# Nanobody substitutions against a DUF3572 protein

An arginine stands out on the target's binding surface, its long, charged side chain bordering a helical patch of leucines and alanines. The target is a DUF3572 domain-containing protein from Alphaproteobacteria, and the binder is a nanobody.

Target sequence: MAKREPEPGLQDAETVGLAALAFLAEDAPRLGRFLALTGIGPDQLRSAADAPETLLAVLDHLLGDESLLLVFASTRGIRPETLVPAREALARTLGSETVHE

Starting nanobody: EVQLVESGGGTVQPGGSLRLSCEVSGTNFIIIIMGWDRQAPGKQRELVATIINVDRTKYADSVKGRFAISRDKDKNTVYLEMNNLKPEDTAVYYCDVLYINRGTGVLGDSWGQGTQVTVSS

Co-folded model of the target and the binder:
């Protein structure tokens, strides 16, 4: 029997990741805490804000903070459980890139 | 999608000071990074200063200790305070912004038209 709702593709995962980054950027304390915890600096954001590793870090930050995750999800009208498949899609992309040796 | 308006350029003597301003306007955007680049005649464009949020800054080595970038988050305005100016600081200075369009979720990157800074005796 065919499944009715496929897993999100990379494009959908990138969209969710950028929405999450925008959500953090709207609030200086939230963005500041994210940057401090991940060590992400200005160069990485300037050159690679939409890169899978950056967006994966954003989604992992939300998934590790349930109250923040619920605020994000309600603000964007997104079900919180859709973030795990999005995170997994980004992680698969990083696996492919690191195999190029 | 966004508009950048730069001001504050001009001519000063060595050792002088200038304050550049850039106002970012438009609808439905969230600013991630603001900054300043410059291009001197016959040279490549170079990063001068960037700011993330209101307190995470980075400067080119050639301007550290002399220039200060700051941001007024309420007005979407970024400033570059330039002190102890030297002839090698002569360039066109460009404001830049990295942002996300809230409606489309698309990442955008924009520059202004530039403002001339001339340091000469």

Numbering runs sequentially along each chain, without an antibody scheme. All structures and binding outcomes here are a computer model's predictions, not measurements.

That arginine, target R46, starts out against binder I33, D96 and L98. Binder I30, I52, I100 and L107 cover the neighbouring, largely nonpolar surface, while binder K58 and R102 pair with target D43 and E26. Each variant is built on and compared with the incumbent, the best design so far.

## N53L

N53L in CDR2 is predicted to impair binding. The asparagine hydrogen-bonds to the backbone of target A28 and rests against A28 and L31. Leucine cannot make that bond and is bulkier. Either could matter, but the model finds no reliable placement for the variant.

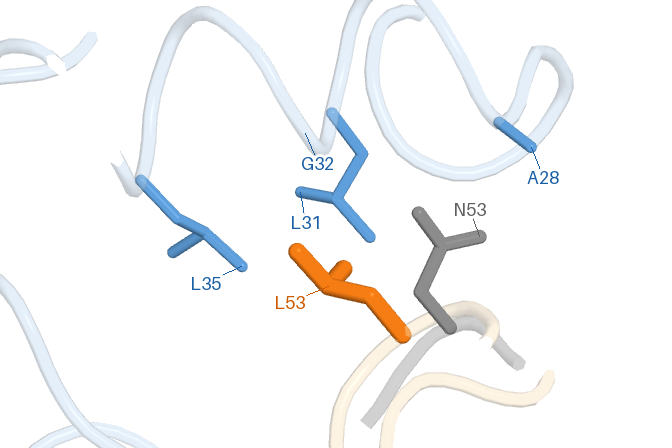
N53L overlaid on the earlier pose, with the old side chain gray, the new one orange and target A28, L31, G32 and L35 blue. Throughout, dashed lines are the polar contacts of just the one model drawn; some don't hold up in repeat predictions, and the text doesn't count them.

## I52F, D96W and L98Q

With I52F in CDR2 and D96W and L98Q in CDR3, the nanobody is less likely to bind, by the model. Binder I52 lies against target L35, P42 and L45, D96 forms a salt bridge with target R46, and L98 touches the same arginine. The variant adds two large rings and removes the charge. Its pose is uncertain, and no single substitution can be blamed.

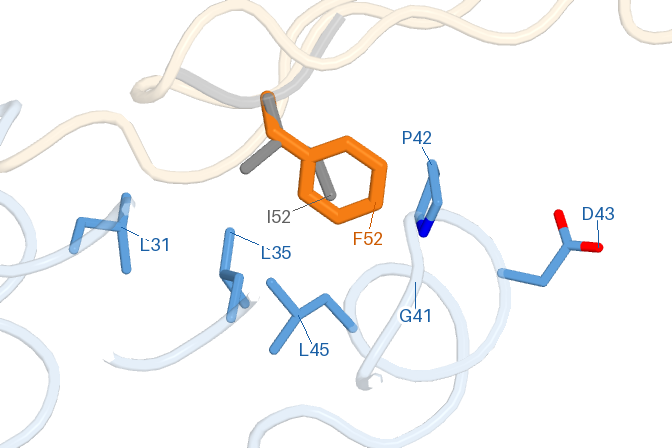
I52F overlaid on the earlier pose, near target L35, P42 and L45.

## L107T

The CDR3 substitution L107T is predicted to impair binding. Leucine sits against target loop residues A49 and D50. The shorter, more polar threonine may cover them poorly, though there is no dependable pose to confirm this.

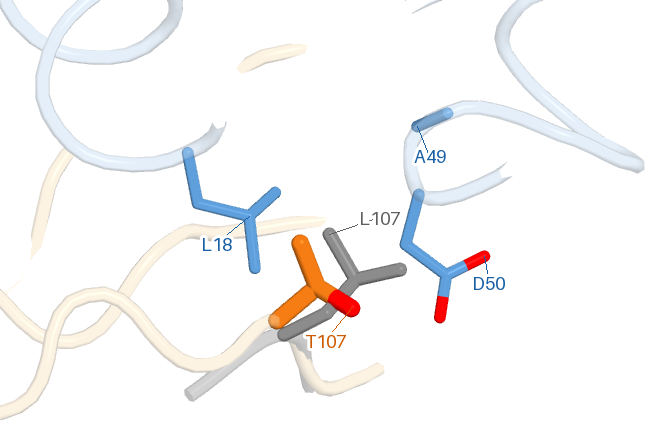
L107T overlaid on the earlier pose, beside target L18, A49 and D50.

## N53W and K58N

By the model, N53W with K58N makes binding less likely. These CDR2 substitutions remove both the amide that bonds to target A28 and the lysine that lies on target P42 and pairs with D43. Tryptophan may also be too large here, but the new contacts are unresolved.

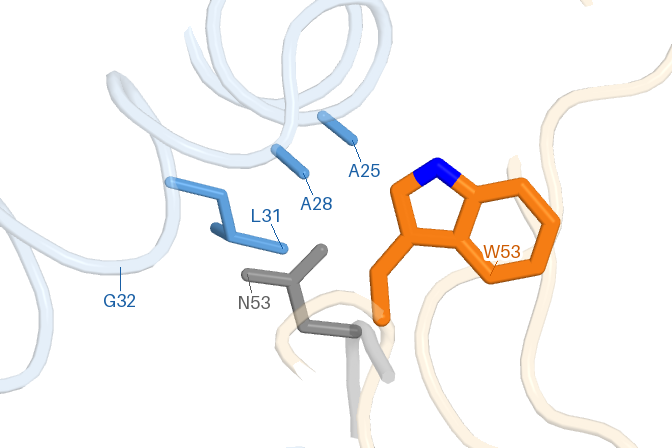
N53W with target A25, A28, L31 and G32.

## I30R, V97L and R102M

Combining I30R in CDR1 with V97L and R102M in CDR3 is predicted to impair binding. Binder I30 covers target A22, A25 and E26, while V97 has no stable contact. Binder R102 pairs with target E26 but lies near the like charge of target R76. Methionine gives up the attraction along with any repulsion. With no settled pose, the effects cannot be separated.

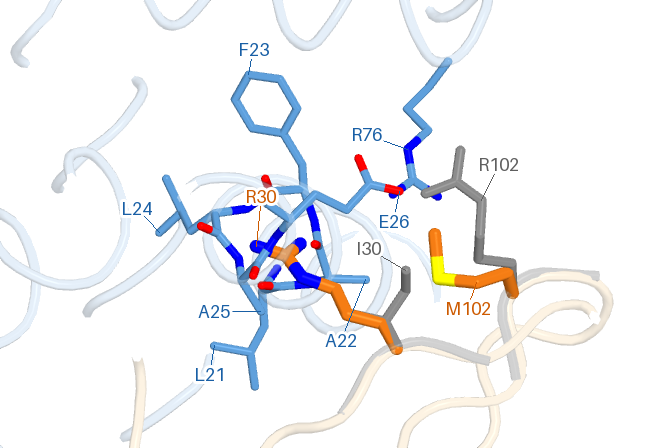
I30R and R102M overlaid on the earlier pose, near target A22, A25, E26 and R76.

## I30N

I30N alone leaves the nanobody less likely to bind, by the model. The methyl groups of target A22 and A25 offer an amide nothing to bond with, so a nonpolar side chain probably suits them better. The variant cannot be placed reliably, and the starting design remains the incumbent.

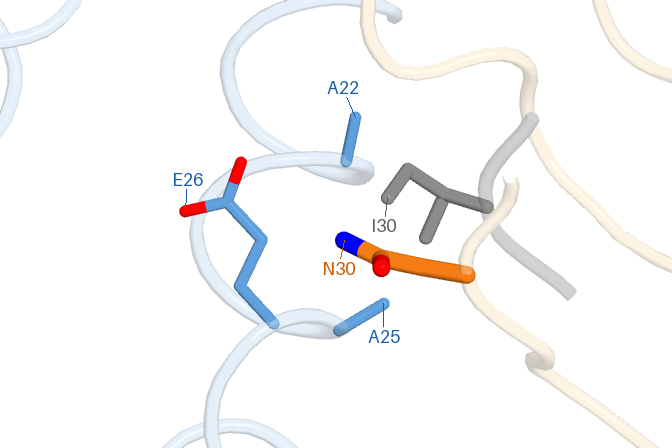
I30N with target A22, A25 and E26.

## I32L

I32L in CDR1 is predicted to improve binding greatly. Isoleucine only grazes target L21, A25 and L45, whereas leucine settles against L21. The two are isomers, so the gain probably comes from shape: branching one carbon farther from the backbone may bring a methyl group within packing distance. I32L is carried forward.

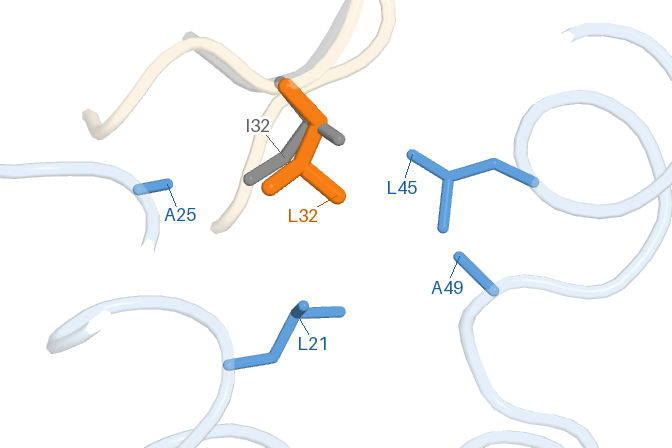
I32L with target L21, A25, L45 and A49.

## I100L, G105D and L107F

Together, the CDR3 substitutions I100L, G105D and L107F make binding far less likely, by the model. Binder I100 spans target L18, L21 and A22, but leucine keeps only A22. Binder F107 adds target L21 to that position's contacts with L18, A49 and D50, while binder L32 loses L21. The ring may be displacing its neighbours. A new salt bridge from binder D105 to target R76 does not rescue the combination.

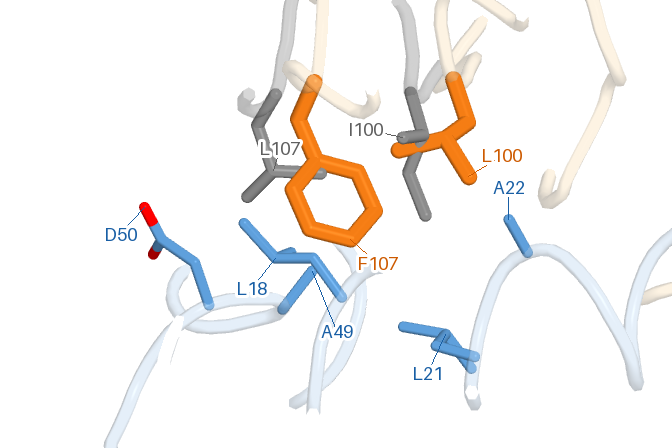
L107F and I100L with target L18, L21, A22, A49 and D50.

## I100D

I100D is predicted to impair binding severely. It puts a carboxylate where isoleucine meets target L18, L21 and A22. No trustworthy pose emerges, but a likely cost is stripping water from a charge that has no partner in this nonpolar patch.

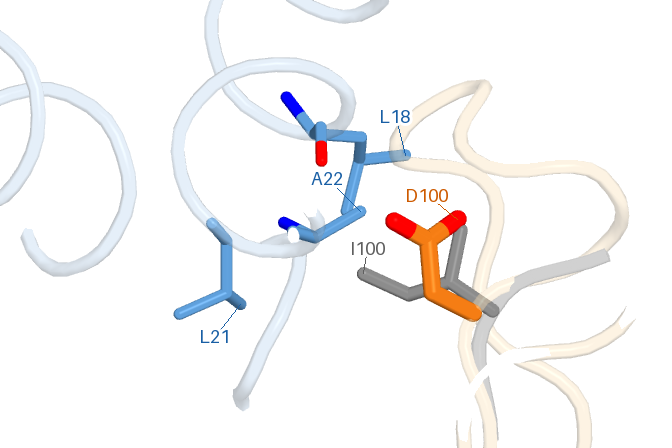
I100D overlaid on the earlier pose, against target L18, L21 and A22.

## G105D

With G105D alone, the nanobody is more likely to bind, by the model. Glycine scarcely reaches target L18, while aspartate rests on target T15 and A19 and forms a salt bridge with R76. This charge, unlike one at binder position 100, has a partner. The earlier triple variant therefore probably suffers from I100L, L107F or their interplay. G105D joins the incumbent.

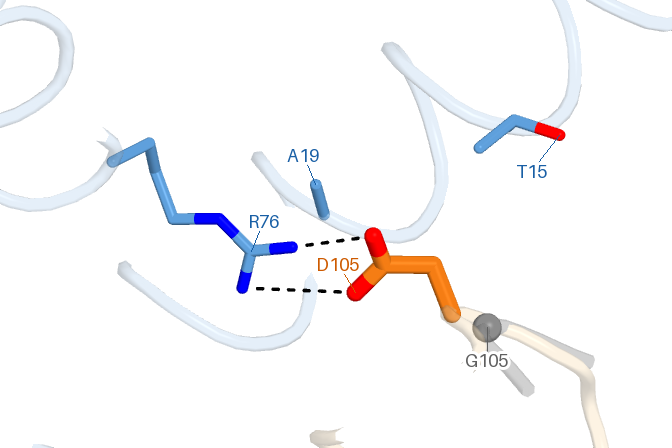
G105D with target T15, A19 and R76.

## I30V and I33M

The CDR1 pair I30V and I33M is predicted to improve binding. Valine keeps the contacts with target A22, A25 and E26 despite being smaller. Flexible methionine retains target L45 and R46 and also reaches P42, and binder L98 gains contact with target L45. The wider nonpolar coverage is a plausible cause, though neither substitution is tested alone. Both are kept.

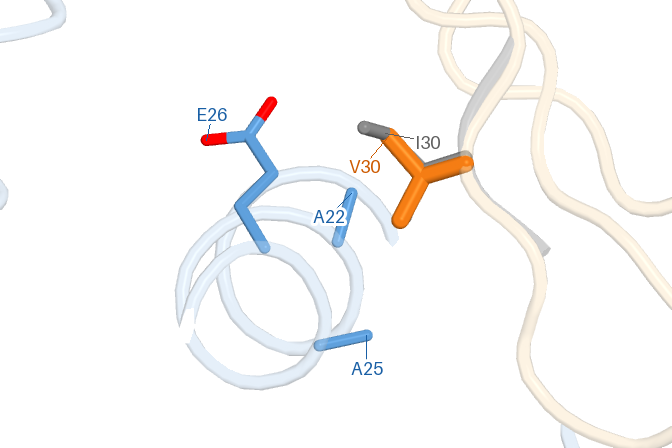
I30V with target A22, A25 and E26.

## V30R and L98E

V30R with L98E makes binding much less likely, by the model. Charges replace the valine on target A22, A25 and E26 and the leucine on target L45. Target E26 and R46 might look like partners for them, but the model settles on no arrangement. Lost nonpolar packing at either position may outweigh any attraction.

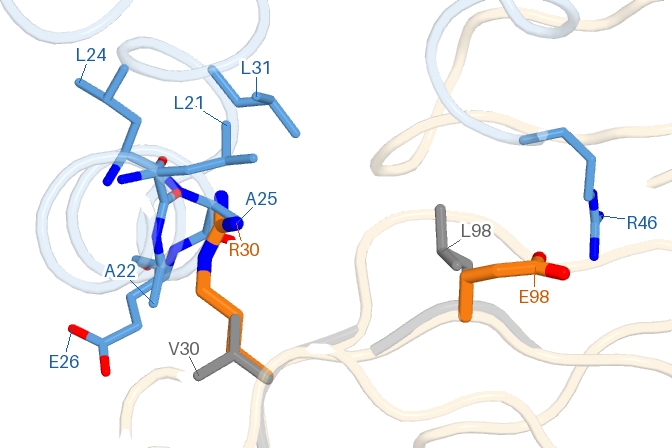
V30R and L98E overlaid on the earlier pose, near target A22, A25, E26 and R46.

## N53A, V54D and K58Y

In CDR2, N53A, V54D and K58Y together are predicted to improve binding. Binder A53 gives up the hydrogen bond to target A28 and only brushes the surface. Binder D54 meets target L31 and G32, where valine has no steady contact, and Y58 keeps target P42 without the salt bridge to D43.

Elsewhere, binder R56 bonds to the backbone of target G32, and binder framework residue L47 meets target R46. Binder D96 loses its bridge to R46, and binder I52 loses target L35 and G41. The gain belongs to the whole set, which is carried forward. Since the bond from position 53 proves dispensable here, bulk may better explain the results with leucine and tryptophan.

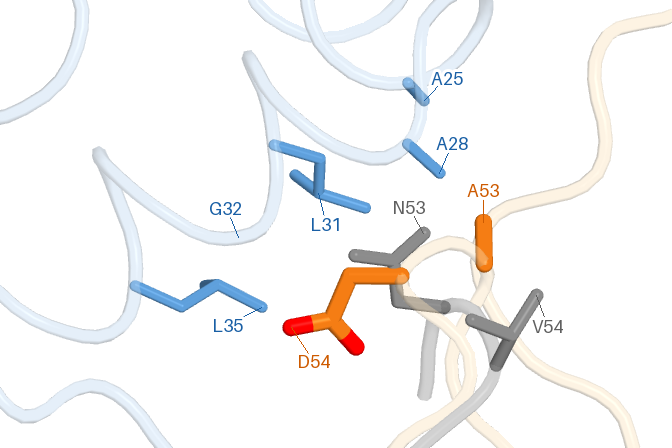
N53A and V54D with target A25, A28, L31, G32 and L35.

## L32F

L32F is predicted to impair binding. Phenylalanine keeps target L21 and adds L45 and A49. Binder I52 regains target L35 and D96 regains its salt bridge, while binder L47 leaves target R46. The contacts do not clearly explain the decline, though the ring may shift how the nanobody sits. Leucine stays.

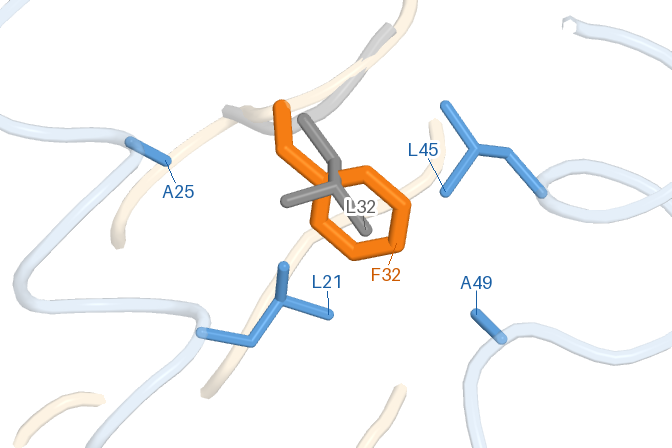
L32F with target L21, A25, L45 and A49.

## D54A and L107Y

A variant carrying D54A and L107Y is far less likely to bind, by the model. Alanine loses target L31 and G32 and barely reaches A28. Tyrosine keeps target L18, A49 and D50 and bonds to the R46 backbone. Binder T50, I52 and A53 gain packing, but target R46 loses its contact with binder L47 and its hydrogen bond with T50, and binder R56 releases target G32. These losses may outweigh the gains, and either substitution could be responsible.

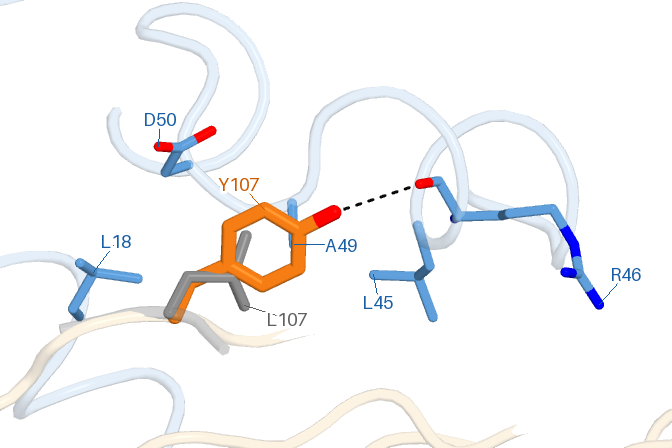
L107Y with target L18, L45, R46, A49 and D50.

## L98Q

L98Q leaves predicted binding essentially unchanged. Leucine's packing against target L45 gives way to hydrogen bonds with the backbone of L45 and R46, apparently an even trade. The incumbent keeps leucine. This hints that I52F or D96W drives the earlier loss involving L98Q, although the background differs.

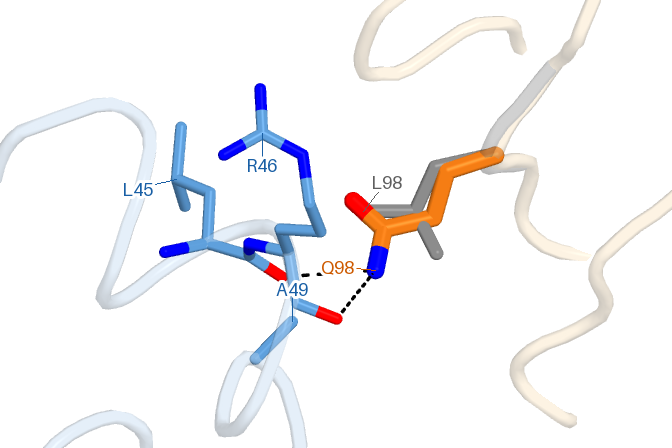
L98Q with target L45, R46 and A49.

## I31L

With I31L in CDR1, the nanobody is about as likely to bind, by the model. Both side chains only skim target A25. The same isomer swap that matters at binder position 32 creates no new contact here, and it is not kept.

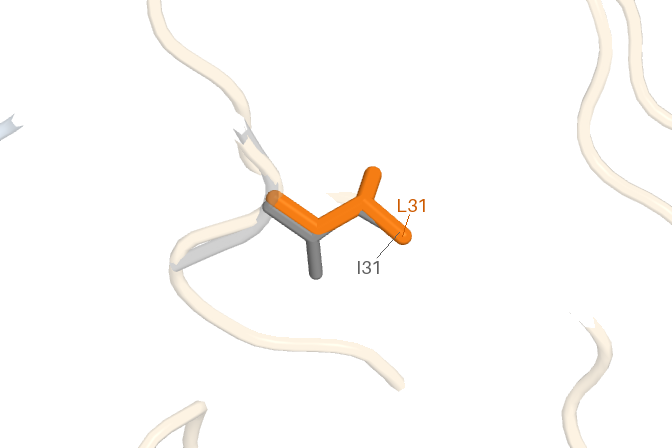
I31L in the binder, with no target residue close enough to be drawn.

## V30H

V30H is predicted to impair binding. Histidine hydrogen-bonds to target E26 and still touches A22, but loses A25. Target R46 regains its bridge with binder D96 and loses binder L47. As with asparagine and arginine here, a polar group seems a poor replacement for nonpolar cover of the alanines. Valine stays.

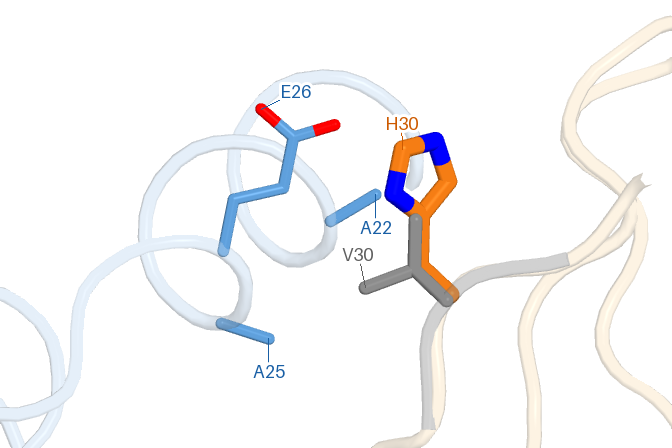
V30H with target A22, A25 and E26.

## The resulting design

The best design overall carries I30V, I32L, I33M, N53A, V54D, K58Y and G105D. By the model, it is far more likely to bind than the start, and its interface is confidently placed.

Final sequence: EVQLVESGGGTVQPGGSLRLSCEVSGTNFVILMMGWDRQAPGKQRELVATIIADDRTYYADSVKGRFAISRDKDKNTVYLEMNNLKPEDTAVYYCDVLYINRGTDVLGDSWGQGTQVTVSS

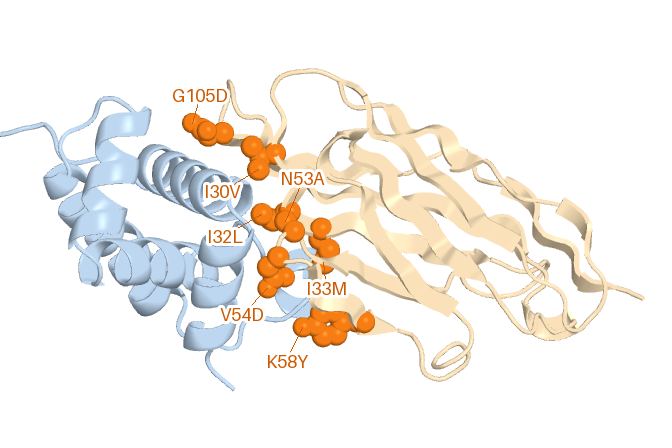
The whole final complex, with the target pale blue, the binder pale orange and side chains that differ from the start as orange spheres.

## What this target wants

The predictions favor medium-sized nonpolar side chains at the centre. Binder V30, L32, I100 and L107 cover target L18, L21, A22, A25 and A49, while binder M33, I52 and L98 gather around target L45. Leucine at 32 is the clearest single gain, and position 98 also accepts a glutamine that bonds to backbone.

Around that centre, they favor polar groups with partners: binder D105 with target R76, R102 with target E26, T50 with target R46, and R56 with the backbone of target G32. Binder A53, D54 and Y58 are favored as a set.

They disfavor polar side chains at binder position 30, an acid at 100, threonine at 107, bulk at 53 and phenylalanine at 32. Aromatics at 107 are suspect, though tested only alongside other substitutions. On this surface, a well-fitting aliphatic side chain tends to be predicted to bind better than a ring that touches more of the target.